Designing a minibinder against a YmaF family protein

A phenylalanine on a β-strand is the landmark of this site on a YmaF family protein from Anaerocolumna, with aliphatic side chains and a few positive charges around it. All structures and binding effects here were predicted by computation and should not be taken as experimental results.

Target sequence: MHLSNLGGSNLSGNNYNKNNNNCSRKQSHTHEYLGSVKVADRDDPHTHRFAGVTGEALPLPNGSHFHELENRTDFFDEHFHLMCTKTGPAISVGNDRHVHFVKGMTSVDDNHCHNFQFATLIEDPIGD

The 78-residue starting binder: QTLDDIYRRYRRRGVQAFEYEGLYLFIFRSRRDDRRARRERRRLARELRRYDYDEDYTIIFELVDDDGNLYQYQQINQ

The predicted pose of the binder on its target:
């Protein structure tokens, strides 16, 4: 009996890893972020603060990656906004570490929305 | 002076810095007790805090102590 991966010829995998080889979980990394949205609402100019962690890395065709993020701003002036956007590609900052730039707009709530732009923190703020 | 002027000056001094569509990012990495690095990052932080720029900036600090612990924090103008 062959112990190789491909049965019959040279492949192993019959007793182990076969079930786990179909696991769809991907282990990657995330980034912390925080900031404030831009001032909006002509009748009552204000901002909202936010902080969060991105989703896992998602591939780009060129071998780089991006992240998705979903969040809520702080509750201020009797409302909050939702944030749902994608980062730009990885920006190398040396030592195989990177950040992402993010630009977007909040949901419309209370008849306005806010623009935002920020950079994430580096993906491994607490080293191995 | 403008934020772009500051950005170009610090890049010339060897500080990692990036710009994208009006967002300026500065990166400082050093040992936590490095006095020269501390003075340089405090100078930049104070210089940026004193100006009300139309553009956005972020300074990311990554410091390492004698035990190898990493500290990451930031200053922003948003």

Each step modified the current lead, initially the starting design. Replaced residues always belong to the binder, and the residues they touch to the target.

Step 1. The replacements were glutamine 16 to tyrosine, glutamate 21 to glutamine and glutamine 74 to histidine. Loop residue Gln16 had hydrogen-bonded to Val93's backbone, loop residue Glu21 had paired with Lys103, and Gln74 had touched Leu34 and Leu121. This form was predicted to grip the target far less tightly. No reliable pose emerged; losing the charge pair may have contributed.

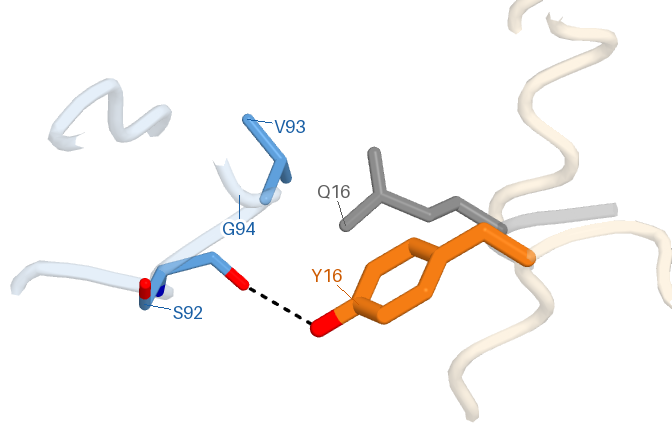
Glutamine 16 (old side chain, gray) to tyrosine (new, orange), beside target Ser92, Val93 and Gly94 (blue). Dashes in these pictures mark polar contacts in a single prediction; some don't hold up in repeat predictions, and the text doesn't count them.

Step 2. Next came glycine 22 to tyrosine, isoleucine 27 to threonine, arginine 29 to glutamate and glutamine 78 to threonine. Gly22 had grazed Gln117, strand 2's Ile27 and Arg29 had covered Val93, and Gln78 had bonded to Gln117's backbone. In a word, the prediction was worse, and greatly so. Placement became uncertain, perhaps because Val93 lost nonpolar cover.

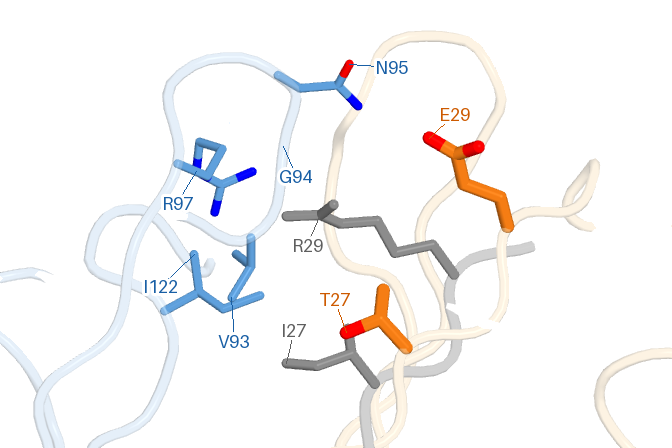
Arginine 29 to glutamate and isoleucine 27 to threonine, overlaid on the earlier pose near target Val93 and Arg97.

Step 3. Glycine 22 to tyrosine joined leucine 23 to phenylalanine and glutamine 78 to phenylalanine. Leu23, on strand 2, had nestled against Phe101, Phe118 and Ala119. Modelling suggested these might render the binder far less potent than the current lead. It found no convincing position, possibly because the added rings crowded the interface.

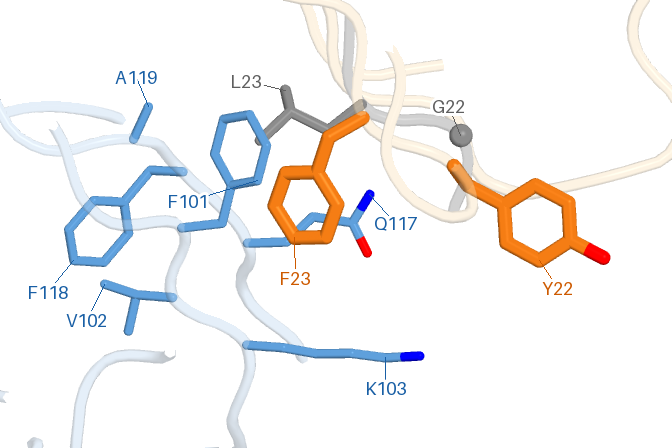
Leucine 23 to phenylalanine and glycine 22 to tyrosine, near target Phe101, Gln117 and Phe118.

Step 4. This combined glutamine 16 to aspartate, phenylalanine 18 to proline and glutamine 72 to histidine. Phe18 had covered Ile91 and Val93, while Gln72 had bonded to Ile122's backbone. Predicted affinity afterwards: sharply reduced. The pose was unresolved. Proline lacks a backbone NH and may have disrupted binder strand 1.

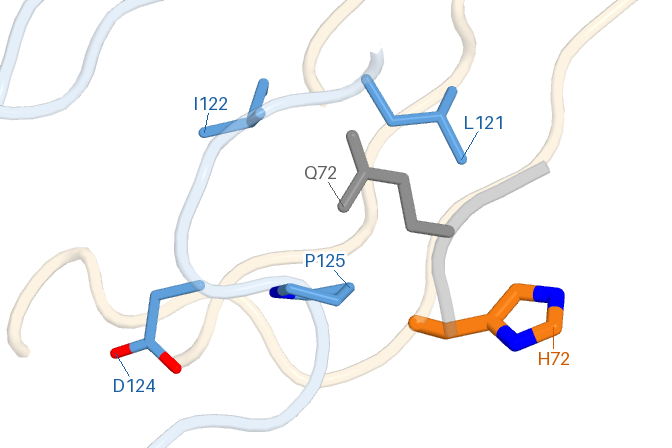
Glutamine 72 to histidine, overlaid on the earlier pose near target Leu121, Ile122 and Pro125.

Step 5. Glutamine 16 to histidine accompanied leucine 25 to phenylalanine and glutamate 62 to alanine. Leu25 had touched Phe101 and Ala119, and Glu62 had formed a salt bridge with Arg97. The modelled grip was far looser. Without a dependable pose, contacts could not explain why.

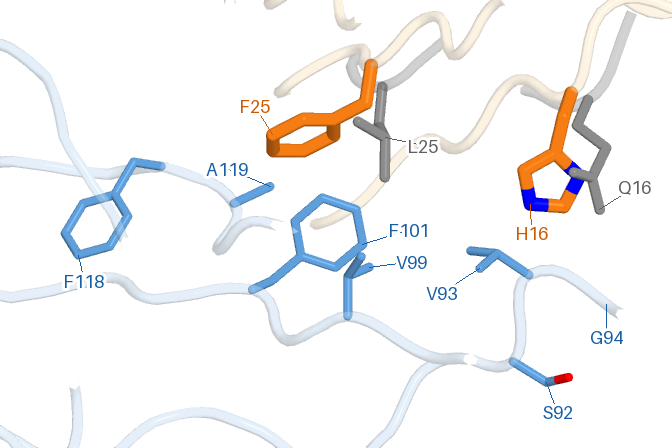
Leucine 25 to phenylalanine and glutamine 16 to histidine, overlaid on the earlier pose near target Val93 and Phe101.

Step 6. The replacements were glutamine 16 to valine, leucine 23 to phenylalanine, glutamine 72 to valine and isoleucine 76 to methionine. Ile76, on strand 4, had rested on Gly35. Summed up briefly, the prediction was much worse. No clear arrangement appeared; one possible factor was that valine cannot reproduce glutamine's side-chain hydrogen bonds.

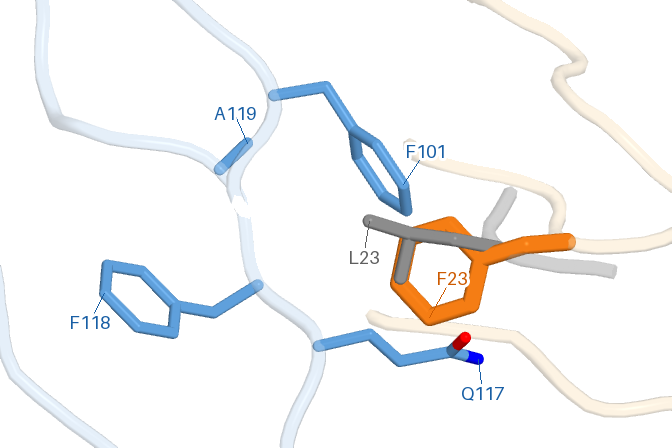
Leucine 23 to phenylalanine, near target Phe101, Phe118 and Ala119.

Step 7. Glutamine 16 to methionine, glutamate 21 to leucine and leucine 25 to phenylalanine altered partners of Val93, Lys103 and Phe101, respectively. The trio was expected to leave the binder far less potent. Its position was unreliable, conceivably reflecting the loss of polar groups from the loops.

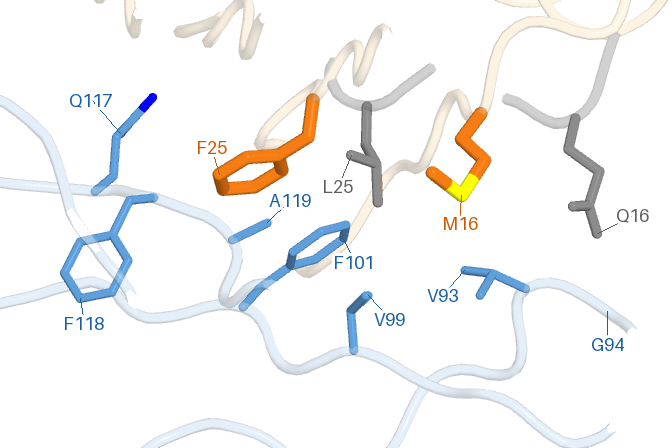
Leucine 25 to phenylalanine and glutamine 16 to methionine, near target Val93, Phe101 and Ala119.

Step 8. Leucine 25 to arginine came with isoleucine 60 to glutamine and leucine 70 to methionine. The originals had touched Phe101, Leu121 and Ile126, respectively. Computed affinity afterwards: greatly reduced. No trustworthy pose remained, and burying charged or polar groups against nonpolar surface may have been costly.

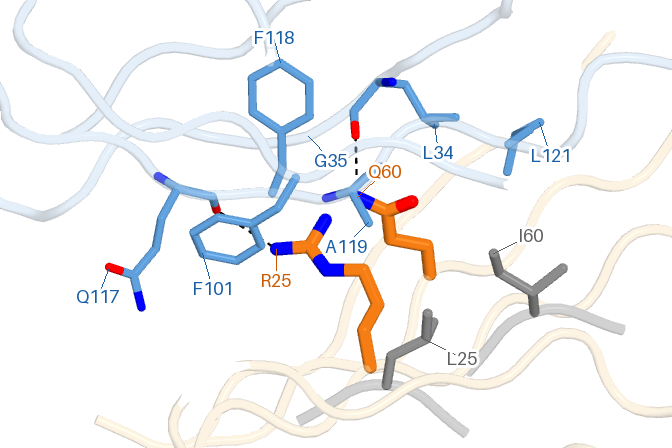
Leucine 25 to arginine and isoleucine 60 to glutamine, near target Phe101, Ala119 and Leu121.

Step 9. Glycine 22 to valine, leucine 23 to phenylalanine, glutamine 72 to methionine and glutamine 78 to leucine changed residues lying against the target's Gln117 to Pro125 stretch. This form was predicted to hold far less tightly. Its placement was unclear. Every variant with binder Phe23 fared badly, suggesting crowding, although none isolated it.

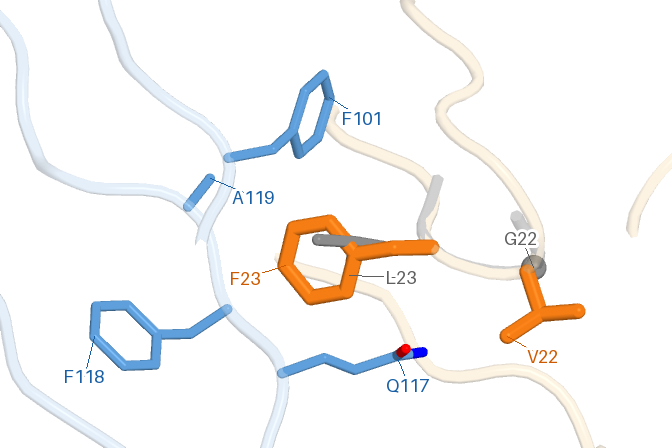
Leucine 23 to phenylalanine and glycine 22 to valine, overlaid on the earlier pose near target Phe101 and Gln117.

Step 10. This combined arginine 29 to tyrosine, glutamate 62 to glutamine and leucine 70 to valine, on strands 2, 3 and 4. Arg29 had bonded to Val93's backbone close to target Arg97, Glu62's partner, while Leu70 had touched Ile126. In a word, the prediction was better, and this became the current lead. The pose shifted: Tyr29 kept the backbone bond, Gln62 bonded to Thr120's backbone and touched Leu121, and Val70 met Leu121, Ile122 and Ile126. Relieving repulsion between the arginines may have helped offset the lost salt bridge, but no replacement was tested alone.

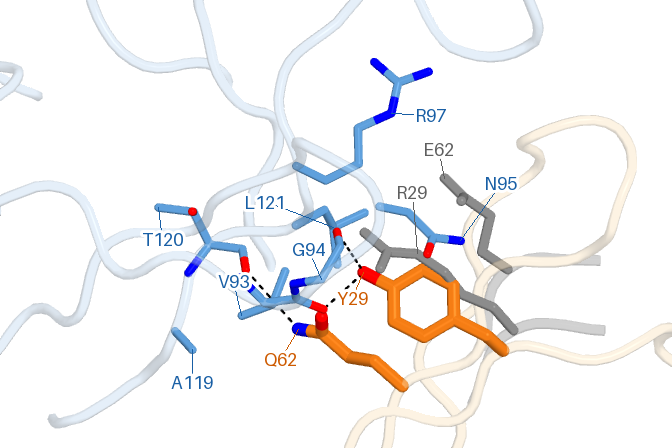
Arginine 29 to tyrosine and glutamate 62 to glutamine, near target Val93, Arg97 and Thr120.

Step 11. Next were tyrosine 20 to phenylalanine, aspartate 56 to glutamate and tyrosine 57 to glutamate. Tyr20 had leaned on Phe101, while loop residues Asp56 and Tyr57 had held Lys38 by salt bridge and backbone hydrogen bond, respectively. Predictions left the binder about equally potent, so the current lead stayed. Phe20 and Glu57 preserved their predecessors' contacts, whereas Glu56 only brushed Lys38. Apparently neither Tyr20's hydroxyl nor that salt bridge was essential.

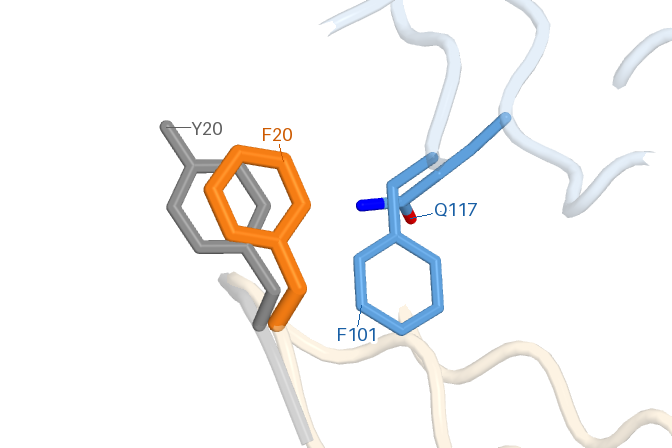
Tyrosine 20 to phenylalanine, near target Phe101 and Gln117.

Step 12. Tyrosine 20 to lysine accompanied phenylalanine 61 to methionine, glutamine 75 to isoleucine and isoleucine 76 to threonine. Tyr20 had touched Phe101, and Gln75 had engaged Gly35 and Ser36; the others lacked steady contacts. Predicted affinity afterwards: improved, and all four were carried forward. Lys20 still lay against Phe101, where its methylenes and positive charge could suit the ring. The other three made no lasting target contact, while binder Thr58 gained a hydrogen bond to Gln117. The gain's source remained uncertain.

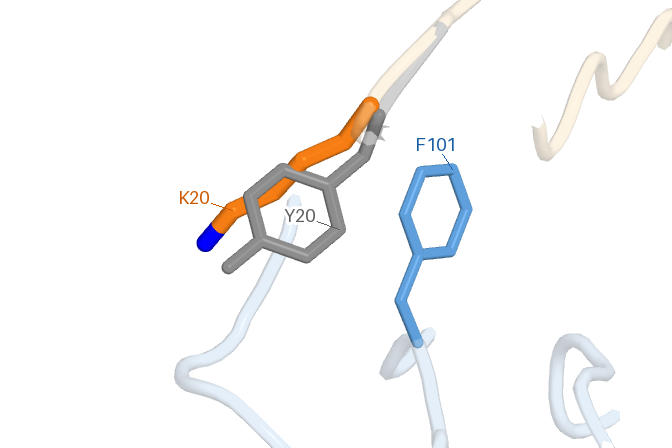
Tyrosine 20 to lysine, beside target Phe101.

Step 13. Leucine 25 to histidine was paired with arginine 41 to tyrosine. Leu25 had touched Phe101 and Ala119; Arg41, in helix 2, had no steady partner. This form was predicted to grip more tightly and became the current lead. His25 retained only Ala119, and Tyr41 stayed off the interface. Binder Gln16, Phe18 and Glu21 gained packing against Gly94, Val99 and Phe101, respectively. Histidine, smaller than the phenylalanine and arginine tried earlier, perhaps let its neighbours settle, though Tyr41 could have contributed indirectly.

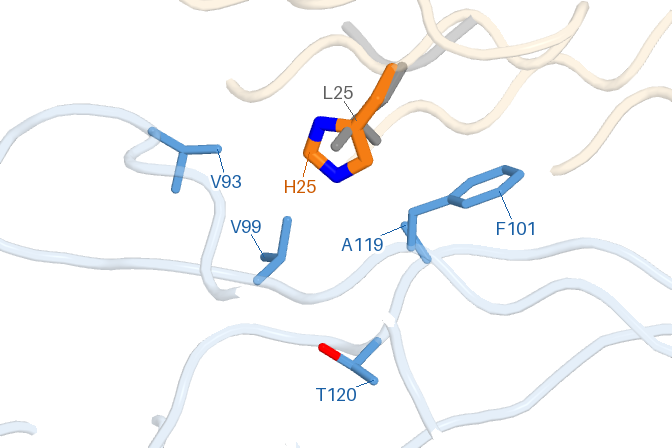
Leucine 25 to histidine, near target Val99, Phe101 and Ala119.

Step 14. The replacements were tyrosine 29 to histidine, tyrosine 57 to glutamate and glutamine 62 to tyrosine. Tyr29 had bonded to the backbone at Val93 and Gly94, and Gln62 at Thr120; Tyr57 had skimmed Lys38. My short summary of the prediction: much worse. No credible pose survived. Since Glu57 had been tolerated in step 11, disturbed backbone bonding by the other two seemed the likelier cause.

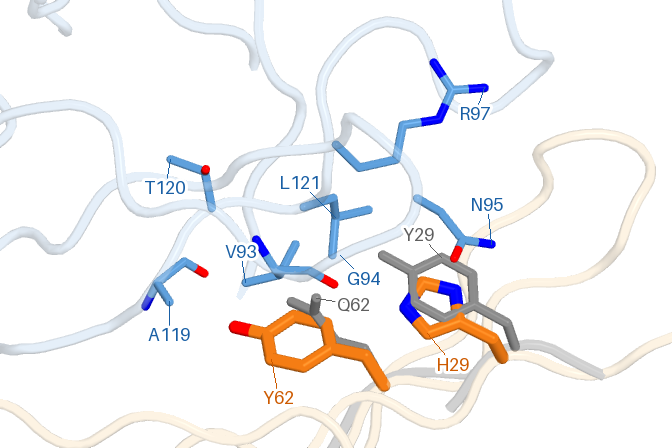
Glutamine 62 to tyrosine and tyrosine 29 to histidine, overlaid on the earlier pose near target Val93, Gly94 and Thr120.

Step 15. Threonine 58 to leucine and glutamine 62 to valine changed strand 3 residues that had hydrogen-bonded to Lys38 and Thr120. Modelling suggested the pair might render the binder far less potent. The pose moved, with Leu58 against Phe101 and Phe118, Val62 scarcely reaching Ile122, and binder Gln16 and Phe18 losing their packing on Val93. The polar side chains had probably helped keep the binder aligned.

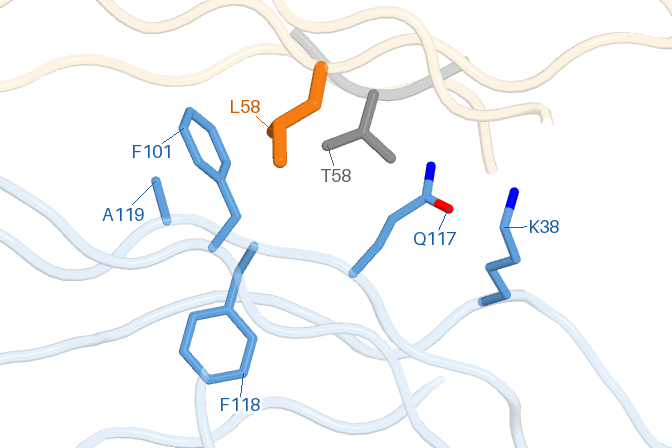
Threonine 58 to leucine, near target Lys38, Phe101 and Phe118.

Step 16. Phenylalanine 18 to valine joined leucine 23 to methionine and glycine 68 to leucine. Phe18 had spanned Ile91, Val93 and Val99; Leu23 had met Phe101, Gln117 and Phe118; Gly68 had grazed Pro125 and Ile126. Expected affinity afterwards: reduced. Met23 kept the same partners and Leu68 reached Arg97, but Val18 touched only Ile91 and Phe101. Poorer coverage of the target's valines was a plausible cause.

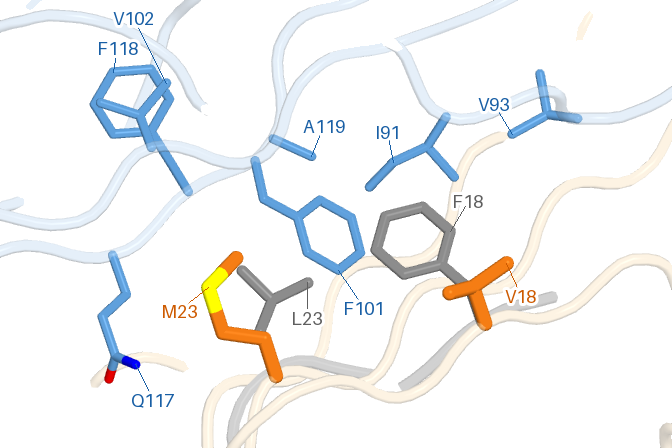
Leucine 23 to methionine and phenylalanine 18 to valine, near target Ile91, Val93 and Phe101.

Step 17. Lysine 20 to serine came with isoleucine 60 to tryptophan. Lys20 had contacted Phe101, and Ile60, on strand 3, Phe118 and Ala119. This form was predicted to grip far less tightly. Ser20 still touched Phe101, and Trp60 reached Leu34, Gly35, Phe118 and Gln117's backbone, but binder Phe18 lost Val93 and Val99. The bulky indole may have gained local contacts at the expense of fit elsewhere.

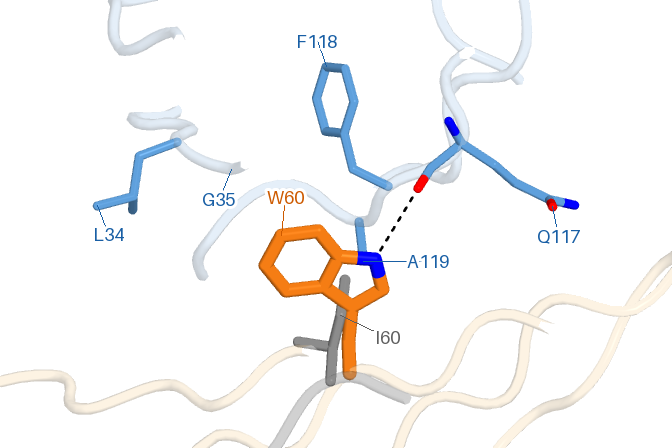
Isoleucine 60 to tryptophan, near target Leu34, Gly35 and Phe118.

The best design came from step 13 and carried the replacements of steps 10, 12 and 13. It was predicted to bind far better than the start, with a confidently modelled interface.

Its sequence: QTLDDIYRRYRRRGVQAFEKEGLYHFIFYSRRDDRRARREYRRLARELRRYDYDEDYTIIMQLVDDDGNVYQYQITNQ

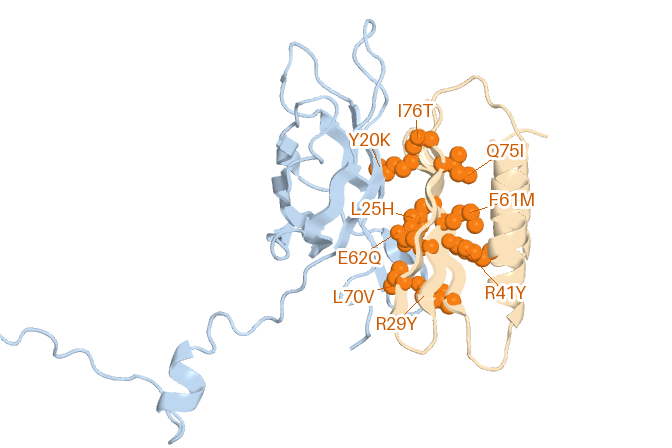
The final complex, with the target pale blue, the binder pale orange and side chains differing from the start as orange spheres.

The predictions favored nonpolar cover of the target's strands: binder Phe18 over Ile91, Val93 and Val99, Ile27 on Val93, and medium-sized Leu23 and Ile60 against Phe118. Binder Lys20 lay on Phe101, compact His25 on Ala119, and Val70 against the loop holding Leu121 and Ile122. They also favored hydrogen-bonding side chains, with binder Gln16, Tyr29, Gln62 and Gln72 engaging target backbone and Thr58 meeting Lys38, plus acidic Glu21 opposite target Lys103. Although replacements were always tested in groups, the predictions argued against bulky rings at binder positions 23 and 60, shrinking Phe18, making positions 58 and 62 nonpolar, and placing positive charge beside target Arg97.